# Antibody Fv variants against a Vibrio HigA2-like protein

The target is a HigA2-like helix-turn-helix domain-containing protein from Vibrio.

Target sequence: MENVKEAKDIRQDNQDIKYIIMDKIIHIKKINRYNQDLIGQMLSVSQPRVSDLLAKKTDKFSIDILLDYLRVFGWSLNLSMSKTGKLQVKLDKISPNFTGITYSHK

Starting Fv, numbered sequentially along each chain: VH: EVQLVQSGAEVKKPGSSVKVSCKASGGSFRYYAFSWVRQAPGQGLEWMGVIYTIGGNTNYAQKFQGRVTITADESTSTAYMELSSLRSEDTAVYYCARQWAPSGGLFSWGQGTLVTVSS VL: NFMLTQPHSVSESPGKTVTISCTRSSGSIGDSFVQWYQQRPGSAPTTVIYENNKRPSGVPDRFSGSIDSSSNSASLTISGLKTEDEADYYCQSADGGTFSIVFGGGTKLTVL

Predicted complex (target, then binder):
Amino acid sequence: MENVKEAKDIRQDNQDIKYIIMDKIIHIKKINRYNQDLIGQMLSVSQPRVSDLLAKKTDKFSIDILLDYLRVFGWSLNLSMSKTGKLQVKLDKISPNFTGITYSHK
Amino acid sequence: EVQLVQSGAEVKKPGSSVKVSCKASGGSFRYYAFSWVRQAPGQGLEWMGVIYTIGGNTNYAQKFQGRVTITADESTSTAYMELSSLRSEDTAVYYCARQWAPSGGLFSWGQGTLVTVSS
Amino acid sequence: NFMLTQPHSVSESPGKTVTISCTRSSGSIGDSFVQWYQQRPGSAPTTVIYENNKRPSGVPDRFSGSIDSSSNSASLTISGLKTEDEADYYCQSADGGTFSIVFGGGTKLTVL
């Protein structure tokens, strides 16, 4: 089940996209019972950086780096436009058989 | 899907070092974690360590701490495992495997590299 | 850290069902995901179950995984057993405290 956002919130698009990604990472941490040290190891970032991520400090992260982190956890973000031009955001789990390829191929 | 191809079998003398390569294809190397697992003849699987390619962090099993070095080269999509101060009990098949970060599971396994340590 | 204990061997006839156990020595089996690997002689392992009970693409649905918190164990169940299922099977989990992968000792499945 993926989150979809209305395109009319484009001025908030970066903020909303960041929150969607950060919420997913927090959920993955909870399900797997990862502690912050393991998250830091998996993402190769410092403990203060992990703390900022988990506190959802969106101003400290670019969408690009959050997409990298999401990919490390086996999820991709898909953006699409509705018939009325509204931006829709969806998270898709990357299966072990299709990792890293599905949206980079043209 | 990711395919992992390892370097060929090696025969080594005690006290020397071995470096096994693991070339990945068919995916985005940057986001993968690669584990190394060995299997002595007739024995079970033994985890040695992992590298998280996105930033190069490593984590080694305590048994191998100080003797193992795991590295990755994004430009060639190749992970490496080096084991030093070899002893006869290090004779084993060494596997690389891609670790699926969310679960800690190993999904894509290399074909294995036999390392024989004998005098 | 913890150990994962498997029976050394199990056997069963073709067409029947076999269950291979994987018991965690300390902490809860539910603390981390459990994976199962099949290894035929001379070959690399392949993943048959991930995240407790999920099958990778291409793995037949006669393979299933489960968790039992009361016995602190995971189980791999193979129904409709075929001679081609004869292999070594390993369970695996991760230790959140040491950030290590832990394998079970392995189970030799014989199909008679």

All structures and outcomes here are computed predictions, and binding has not been measured.

## 1. Heavy-chain Tyr31Asn/Arg98Thr/Phe107Leu

Heavy-chain Tyr31 hydrogen-bonds to target Asp68 and lies against Arg71. Heavy-chain Arg98 bonds to the backbone of target Pro96 and touches Thr99, while Phe107 rests on that proline.

The variant ranks far worse than the start. Asn31 bonds to target Arg71 but loses Asp68, Thr98 makes no lasting contact, and Leu107 touches target Pro96 and Phe98. The lost hydrogen bonds may be responsible, though no swap is isolated.

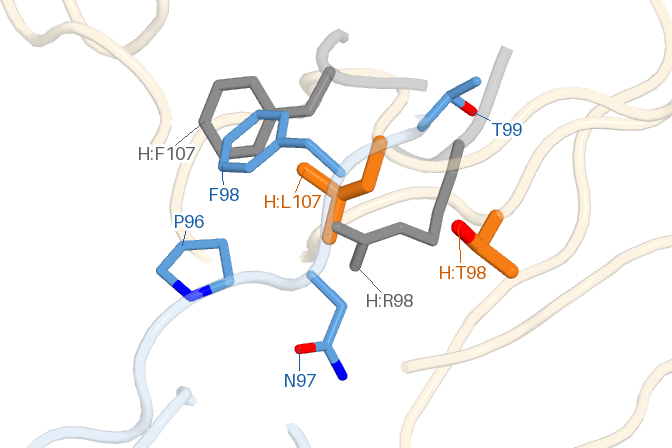
Heavy-chain Arg98Thr/Phe107Leu near target Pro96 to Thr99, with old side chains gray, new ones orange and target residues blue. These views use one predicted model apiece and draw its polar contacts as dashes; a bond that most other predictions lack is treated as absent in the text.

## 2. Heavy-chain Tyr31Lys/Tyr52Asp and light-chain Gly96Tyr

Heavy-chain Tyr31 contacts target Asp68 and Arg71, and heavy-chain Tyr52 covers target Gln41 and Met42. Light-chain Gly96 grazes target Asn35.

The predicted loss is large. The antibody cannot be placed reliably, so contacts cannot explain it.

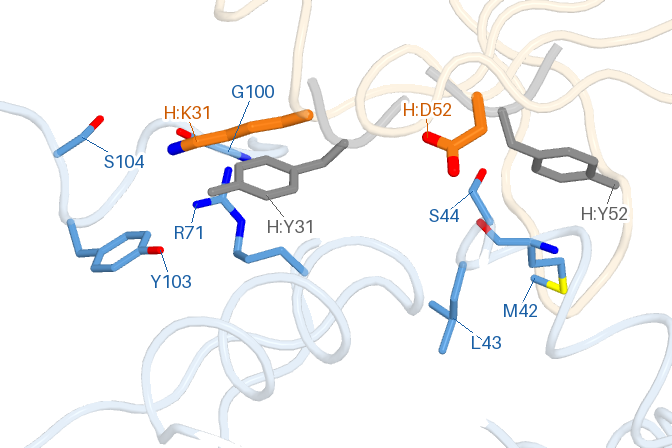
Heavy-chain Tyr31Lys/Tyr52Asp laid onto the earlier pose, near target Met42, Ser44 and Arg71.

## 3. Heavy-chain Trp100Tyr/Ala101Pro and light-chain Phe99Leu

In CDR-H3, Trp100 spans target Gly74 and Ile94 to Pro96, and the Ala101 backbone bonds to target Tyr34. Light-chain Phe99 meets target Asp37, Leu38 and Gln41.

Predicted binding is about unchanged. Tyr100 keeps target Gly74 and Pro96, Pro101 trades the bond for contact with target Val72, and Leu99 keeps target Leu38 and Gln41. The smaller side chains apparently cover enough surface.

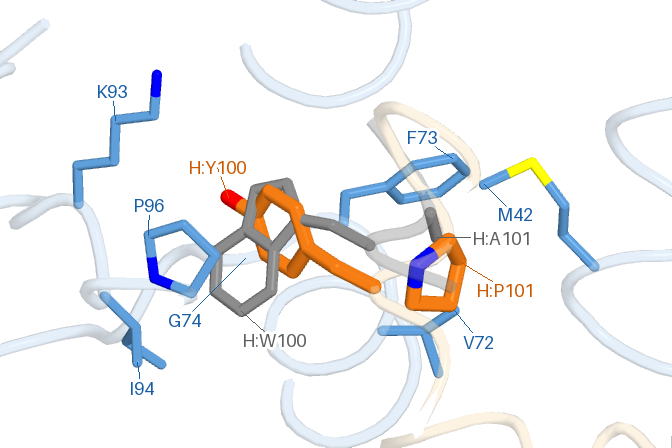
Heavy-chain Trp100Tyr/Ala101Pro near target Val72, Gly74 and Pro96.

## 4. Light-chain Asp31Pro

Asp31, in CDR-L1, forms a salt bridge with target Arg33.

The swap is computed to be neutral. Proline still touches the arginine, suggesting that the charge pairing adds little.

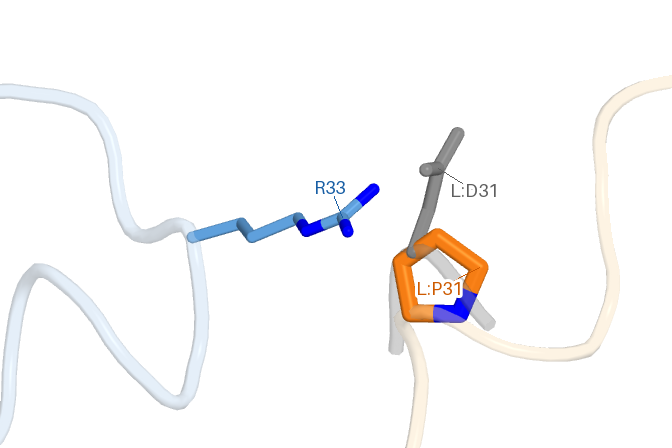
Light-chain Asp31Pro beside target Arg33.

## 5. Heavy-chain Ile54Leu/Gly105Ala/Phe107Tyr

Ile54, in CDR-H2, sits against target Leu43, Asp68 and Val72. In CDR-H3, Gly105 has no stable partner and Phe107 touches target Pro96.

The variant ranks level with the running best. Leu54 keeps only target Val72, Ala105 remains unengaged, and Tyr107 extends along target Pro96 to Phe98. Small losses and gains may cancel.

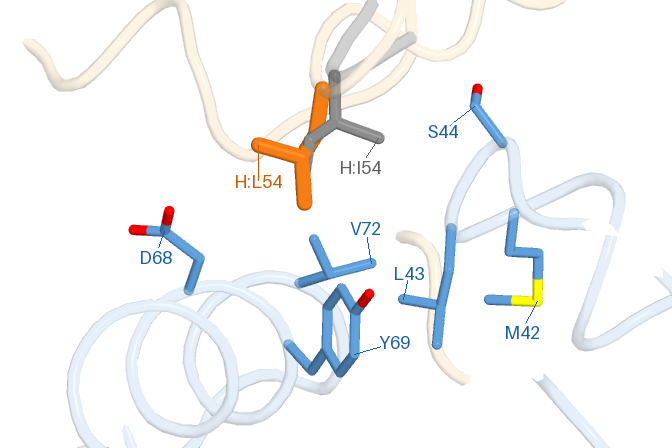
Heavy-chain Ile54Leu near target Leu43, Asp68 and Val72.

## 6. Heavy-chain Ile54Ser

A small polar residue replaces the isoleucine facing target Leu43, Asp68 and Val72.

This is predicted to diminish binding. Serine bonds to the backbone of target Met42, which probably fails to repay the lost hydrophobic packing.

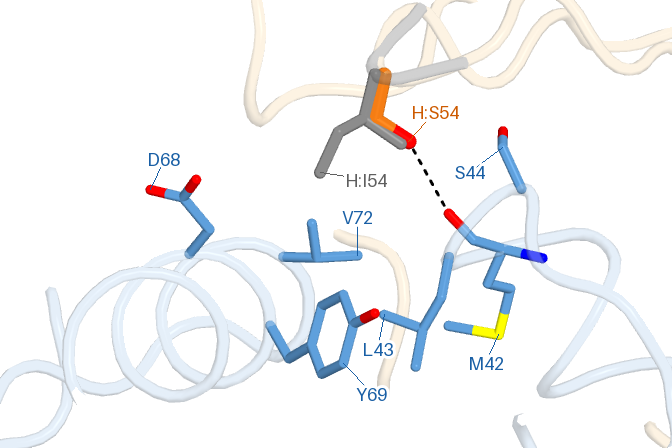
Heavy-chain Ile54Ser near target Met42, Leu43 and Val72.

## 7. Heavy-chain Pro102Leu

Pro102, in CDR-H3, touches target Phe73 and bonds through its backbone to target Asn32 and Tyr34.

The ranking hardly moves. Leucine loses Asn32 but retains Tyr34 and Phe73, so the proline ring seems dispensable.

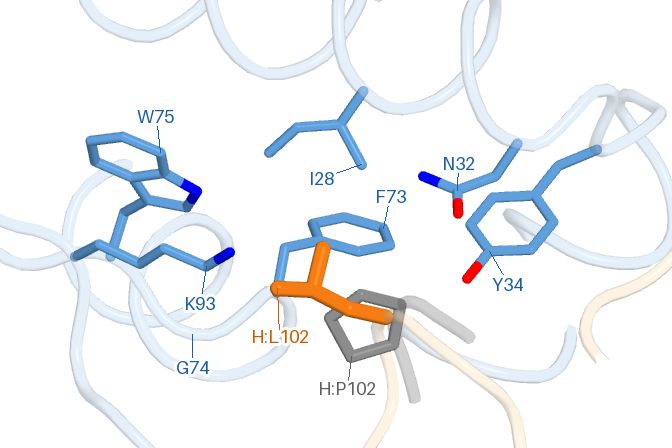
Heavy-chain Pro102Leu near target Asn32, Tyr34 and Phe73.

## 8. Light-chain Ser57Leu

Ser57, in CDR-L2, only brushes target Asn97.

No real change is predicted, and the start remains the running best. Leucine is equally peripheral, which likely leaves it little to bury.

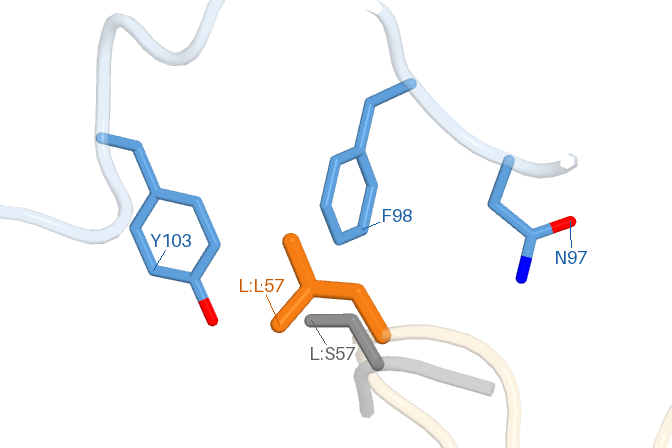
Light-chain Ser57Leu near target Asn97.

## 9. Light-chain Gly96Phe

Gly96, in CDR-L3, has no side chain and makes marginal contact with target Asn35.

The swap is predicted to boost binding and is carried forward. The ring settles against target Tyr34 and Leu38, plausibly burying nonpolar surface that glycine leaves open. Elsewhere, new hydrogen bonds form, while light-chain Glu51 loses its salt bridge to target Lys93.

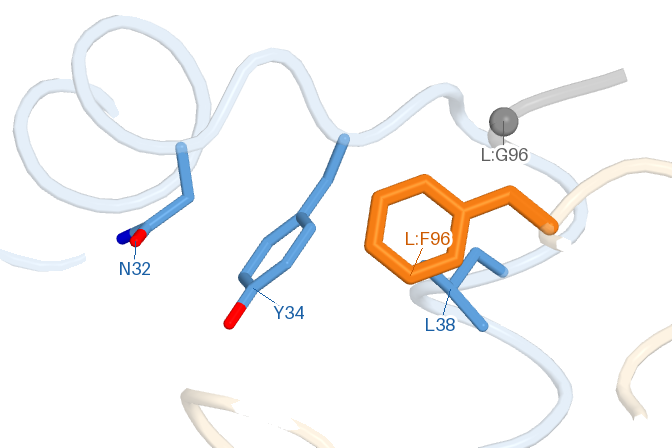
Light-chain Gly96Phe near target Tyr34 and Leu38.

## 10. Light-chain Tyr50Met

In the running best, framework Tyr50 leans on target Phe98.

The variant ranks about the same and is set aside. Methionine finds no consistent contact, and the pose shifts, with heavy-chain Trp100 leaving target Ile94 and Pro96 for Phe73. The new packing may offset what is lost.

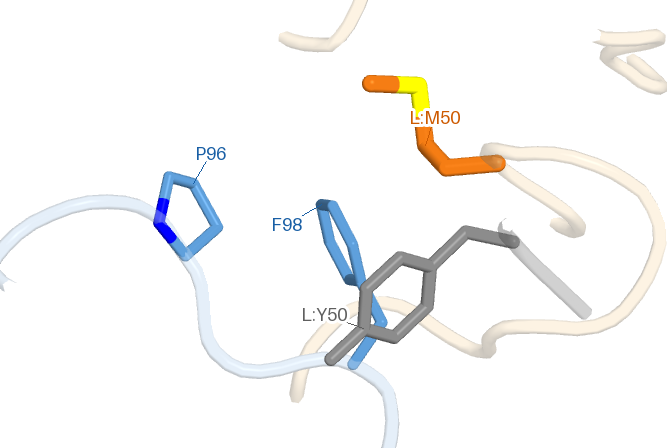
Light-chain Tyr50Met near target Pro96 and Phe98.

## 11. Heavy-chain Gly104Leu/Phe107Asp and light-chain Phe99Leu

Heavy-chain Gly104 has no regular partner. Heavy-chain Phe107 now lines target Pro96 to Phe98 and shares a backbone bond with Thr99. Light-chain Phe99 touches target Asp37, Leu38 and Gln41.

The combination is computed to be favorable and becomes the running best. Leu104 reaches target Leu38 and Met42, Asp107 adds a hydrogen bond to the target Asn97 backbone, and Leu99 keeps the same partners. Added hydrophobic burial and the new bond could both help, but their shares are unknown.

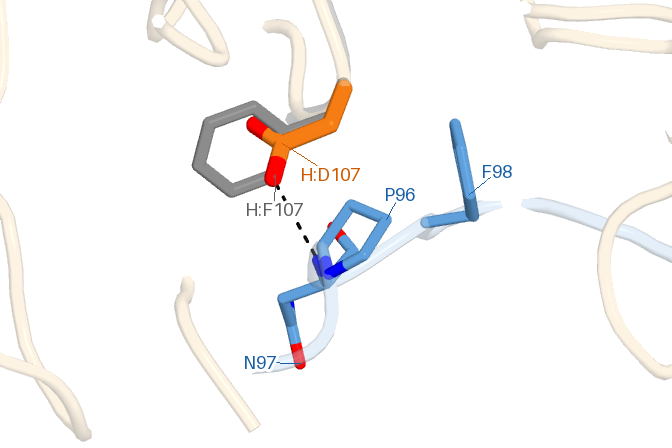
Heavy-chain Phe107Asp near target Pro96, Asn97 and Phe98.

## 12. Heavy-chain Tyr31Ile

Tyr31, in CDR-H1, hydrogen-bonds to target Asp68 and also touches Arg71 and Val72.

Neither gain nor loss is predicted, and tyrosine stays. Isoleucine keeps the packing without the bond, suggesting that surface coverage matters more here than the hydroxyl.

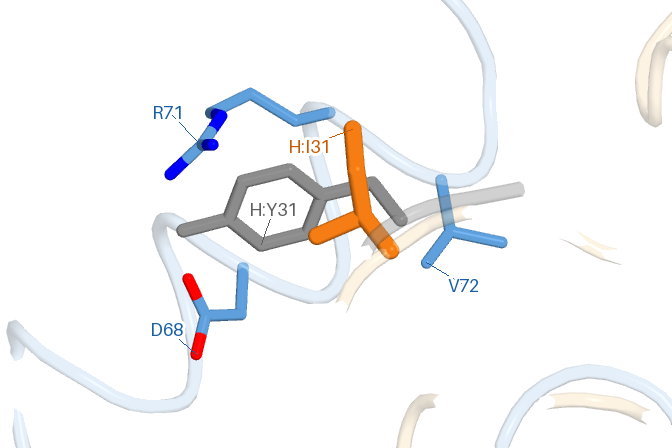
Heavy-chain Tyr31Ile near target Asp68, Arg71 and Val72.

## 13. Heavy-chain Ile54Phe

Ile54 still rests on target Leu43, Asp68 and Val72.

A predicted gain makes this variant the running best. Phenylalanine keeps those neighbors and reaches target Tyr69, so the larger ring probably fills this mostly hydrophobic patch more completely.

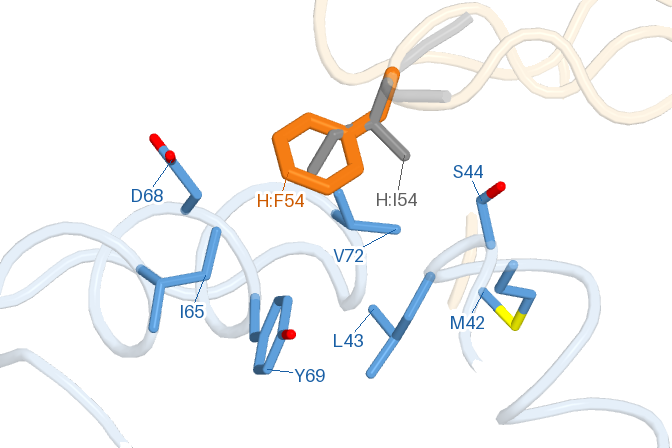
Heavy-chain Ile54Phe near target Leu43, Tyr69 and Val72.

## 14. Heavy-chain Phe54Leu/Ala101Pro and light-chain Phe96Asn

Heavy-chain Phe54 covers target Leu43, Asp68, Tyr69 and Val72. Heavy-chain Ala101 bonds to target Tyr34 and touches Phe73. Light-chain Phe96 now contacts target Arg33 and Leu38, with a backbone bond to Asn35.

The variant ranks worse and is dropped. Leu54 loses target Leu43 and Tyr69, and Asn96 keeps only the backbone bond. Pro101, lacking an amide hydrogen, loses its bond and touches target Val72. Reduced aromatic packing is a plausible cause, though the swaps cannot be separated.

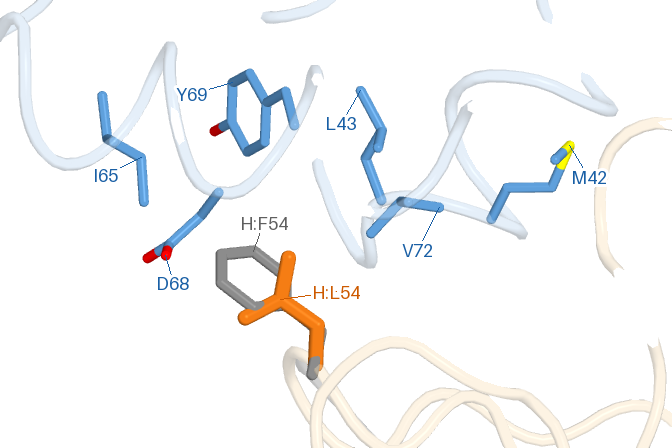
Heavy-chain Phe54Leu near target Leu43, Tyr69 and Val72.

## 15. Heavy-chain Tyr52Phe

Tyr52, in CDR-H2, lies over target Gln41 and Met42.

Predicted binding holds steady, and the swap is not kept. Phenylalanine makes the same contacts, so the hydroxyl appears unnecessary.

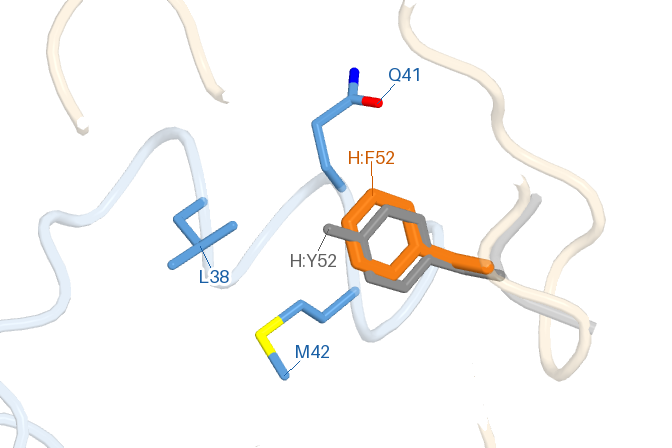
Heavy-chain Tyr52Phe near target Gln41 and Met42.

## The best design and what the target wants

Variant 13 is the best overall and ranks far better than the start, with a confidently predicted interface. It carries heavy-chain Ile54Phe/Gly104Leu/Phe107Asp and light-chain Gly96Phe/Phe99Leu.

Final sequence: VH: EVQLVQSGAEVKKPGSSVKVSCKASGGSFRYYAFSWVRQAPGQGLEWMGVIYTFGGNTNYAQKFQGRVTITADESTSTAYMELSSLRSEDTAVYYCARQWAPSLGLDSWGQGTLVTVSS VL: NFMLTQPHSVSESPGKTVTISCTRSSGSIGDSFVQWYQQRPGSAPTTVIYENNKRPSGVPDRFSGSIDSSSNSASLTISGLKTEDEADYYCQSADFGTLSIVFGGGTKLTVL

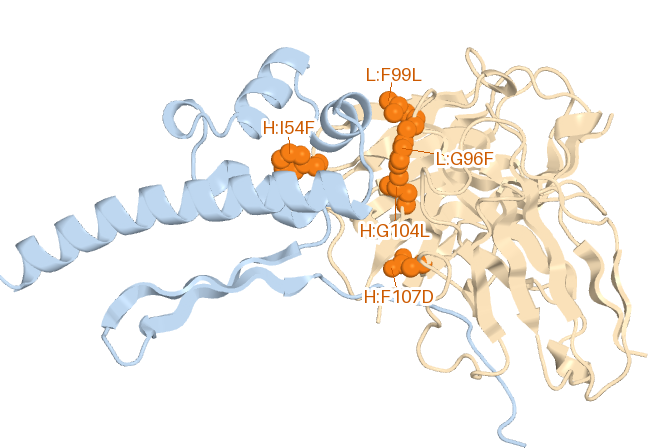
The final complex, with the target pale blue, the binder pale orange and side chains that differ from the start as orange spheres.

The predictions favor hydrophobic coverage of the target's helices. The clearest cases are phenylalanine at heavy-chain 54, against target Leu43, Tyr69 and Val72, and at light-chain 96, against target Leu38. Heavy-chain Leu104 near target Met42, heavy-chain Asp107 bonding to the target Asn97 backbone, and light-chain Leu99 are favored as a set.

Heavy-chain 31, 52 and 100 supply further packing and appear to accept other bulky residues: isoleucine, phenylalanine and tyrosine, respectively. Light-chain 31 and 57 are indifferent to the swaps tried.

The predictions disfavor serine at heavy-chain 54 and warn against giving up both added phenylalanines. Replacing heavy-chain Arg98 or putting charges at heavy-chain 31 and 52 also calls for caution, although those large predicted losses come only from combined swaps.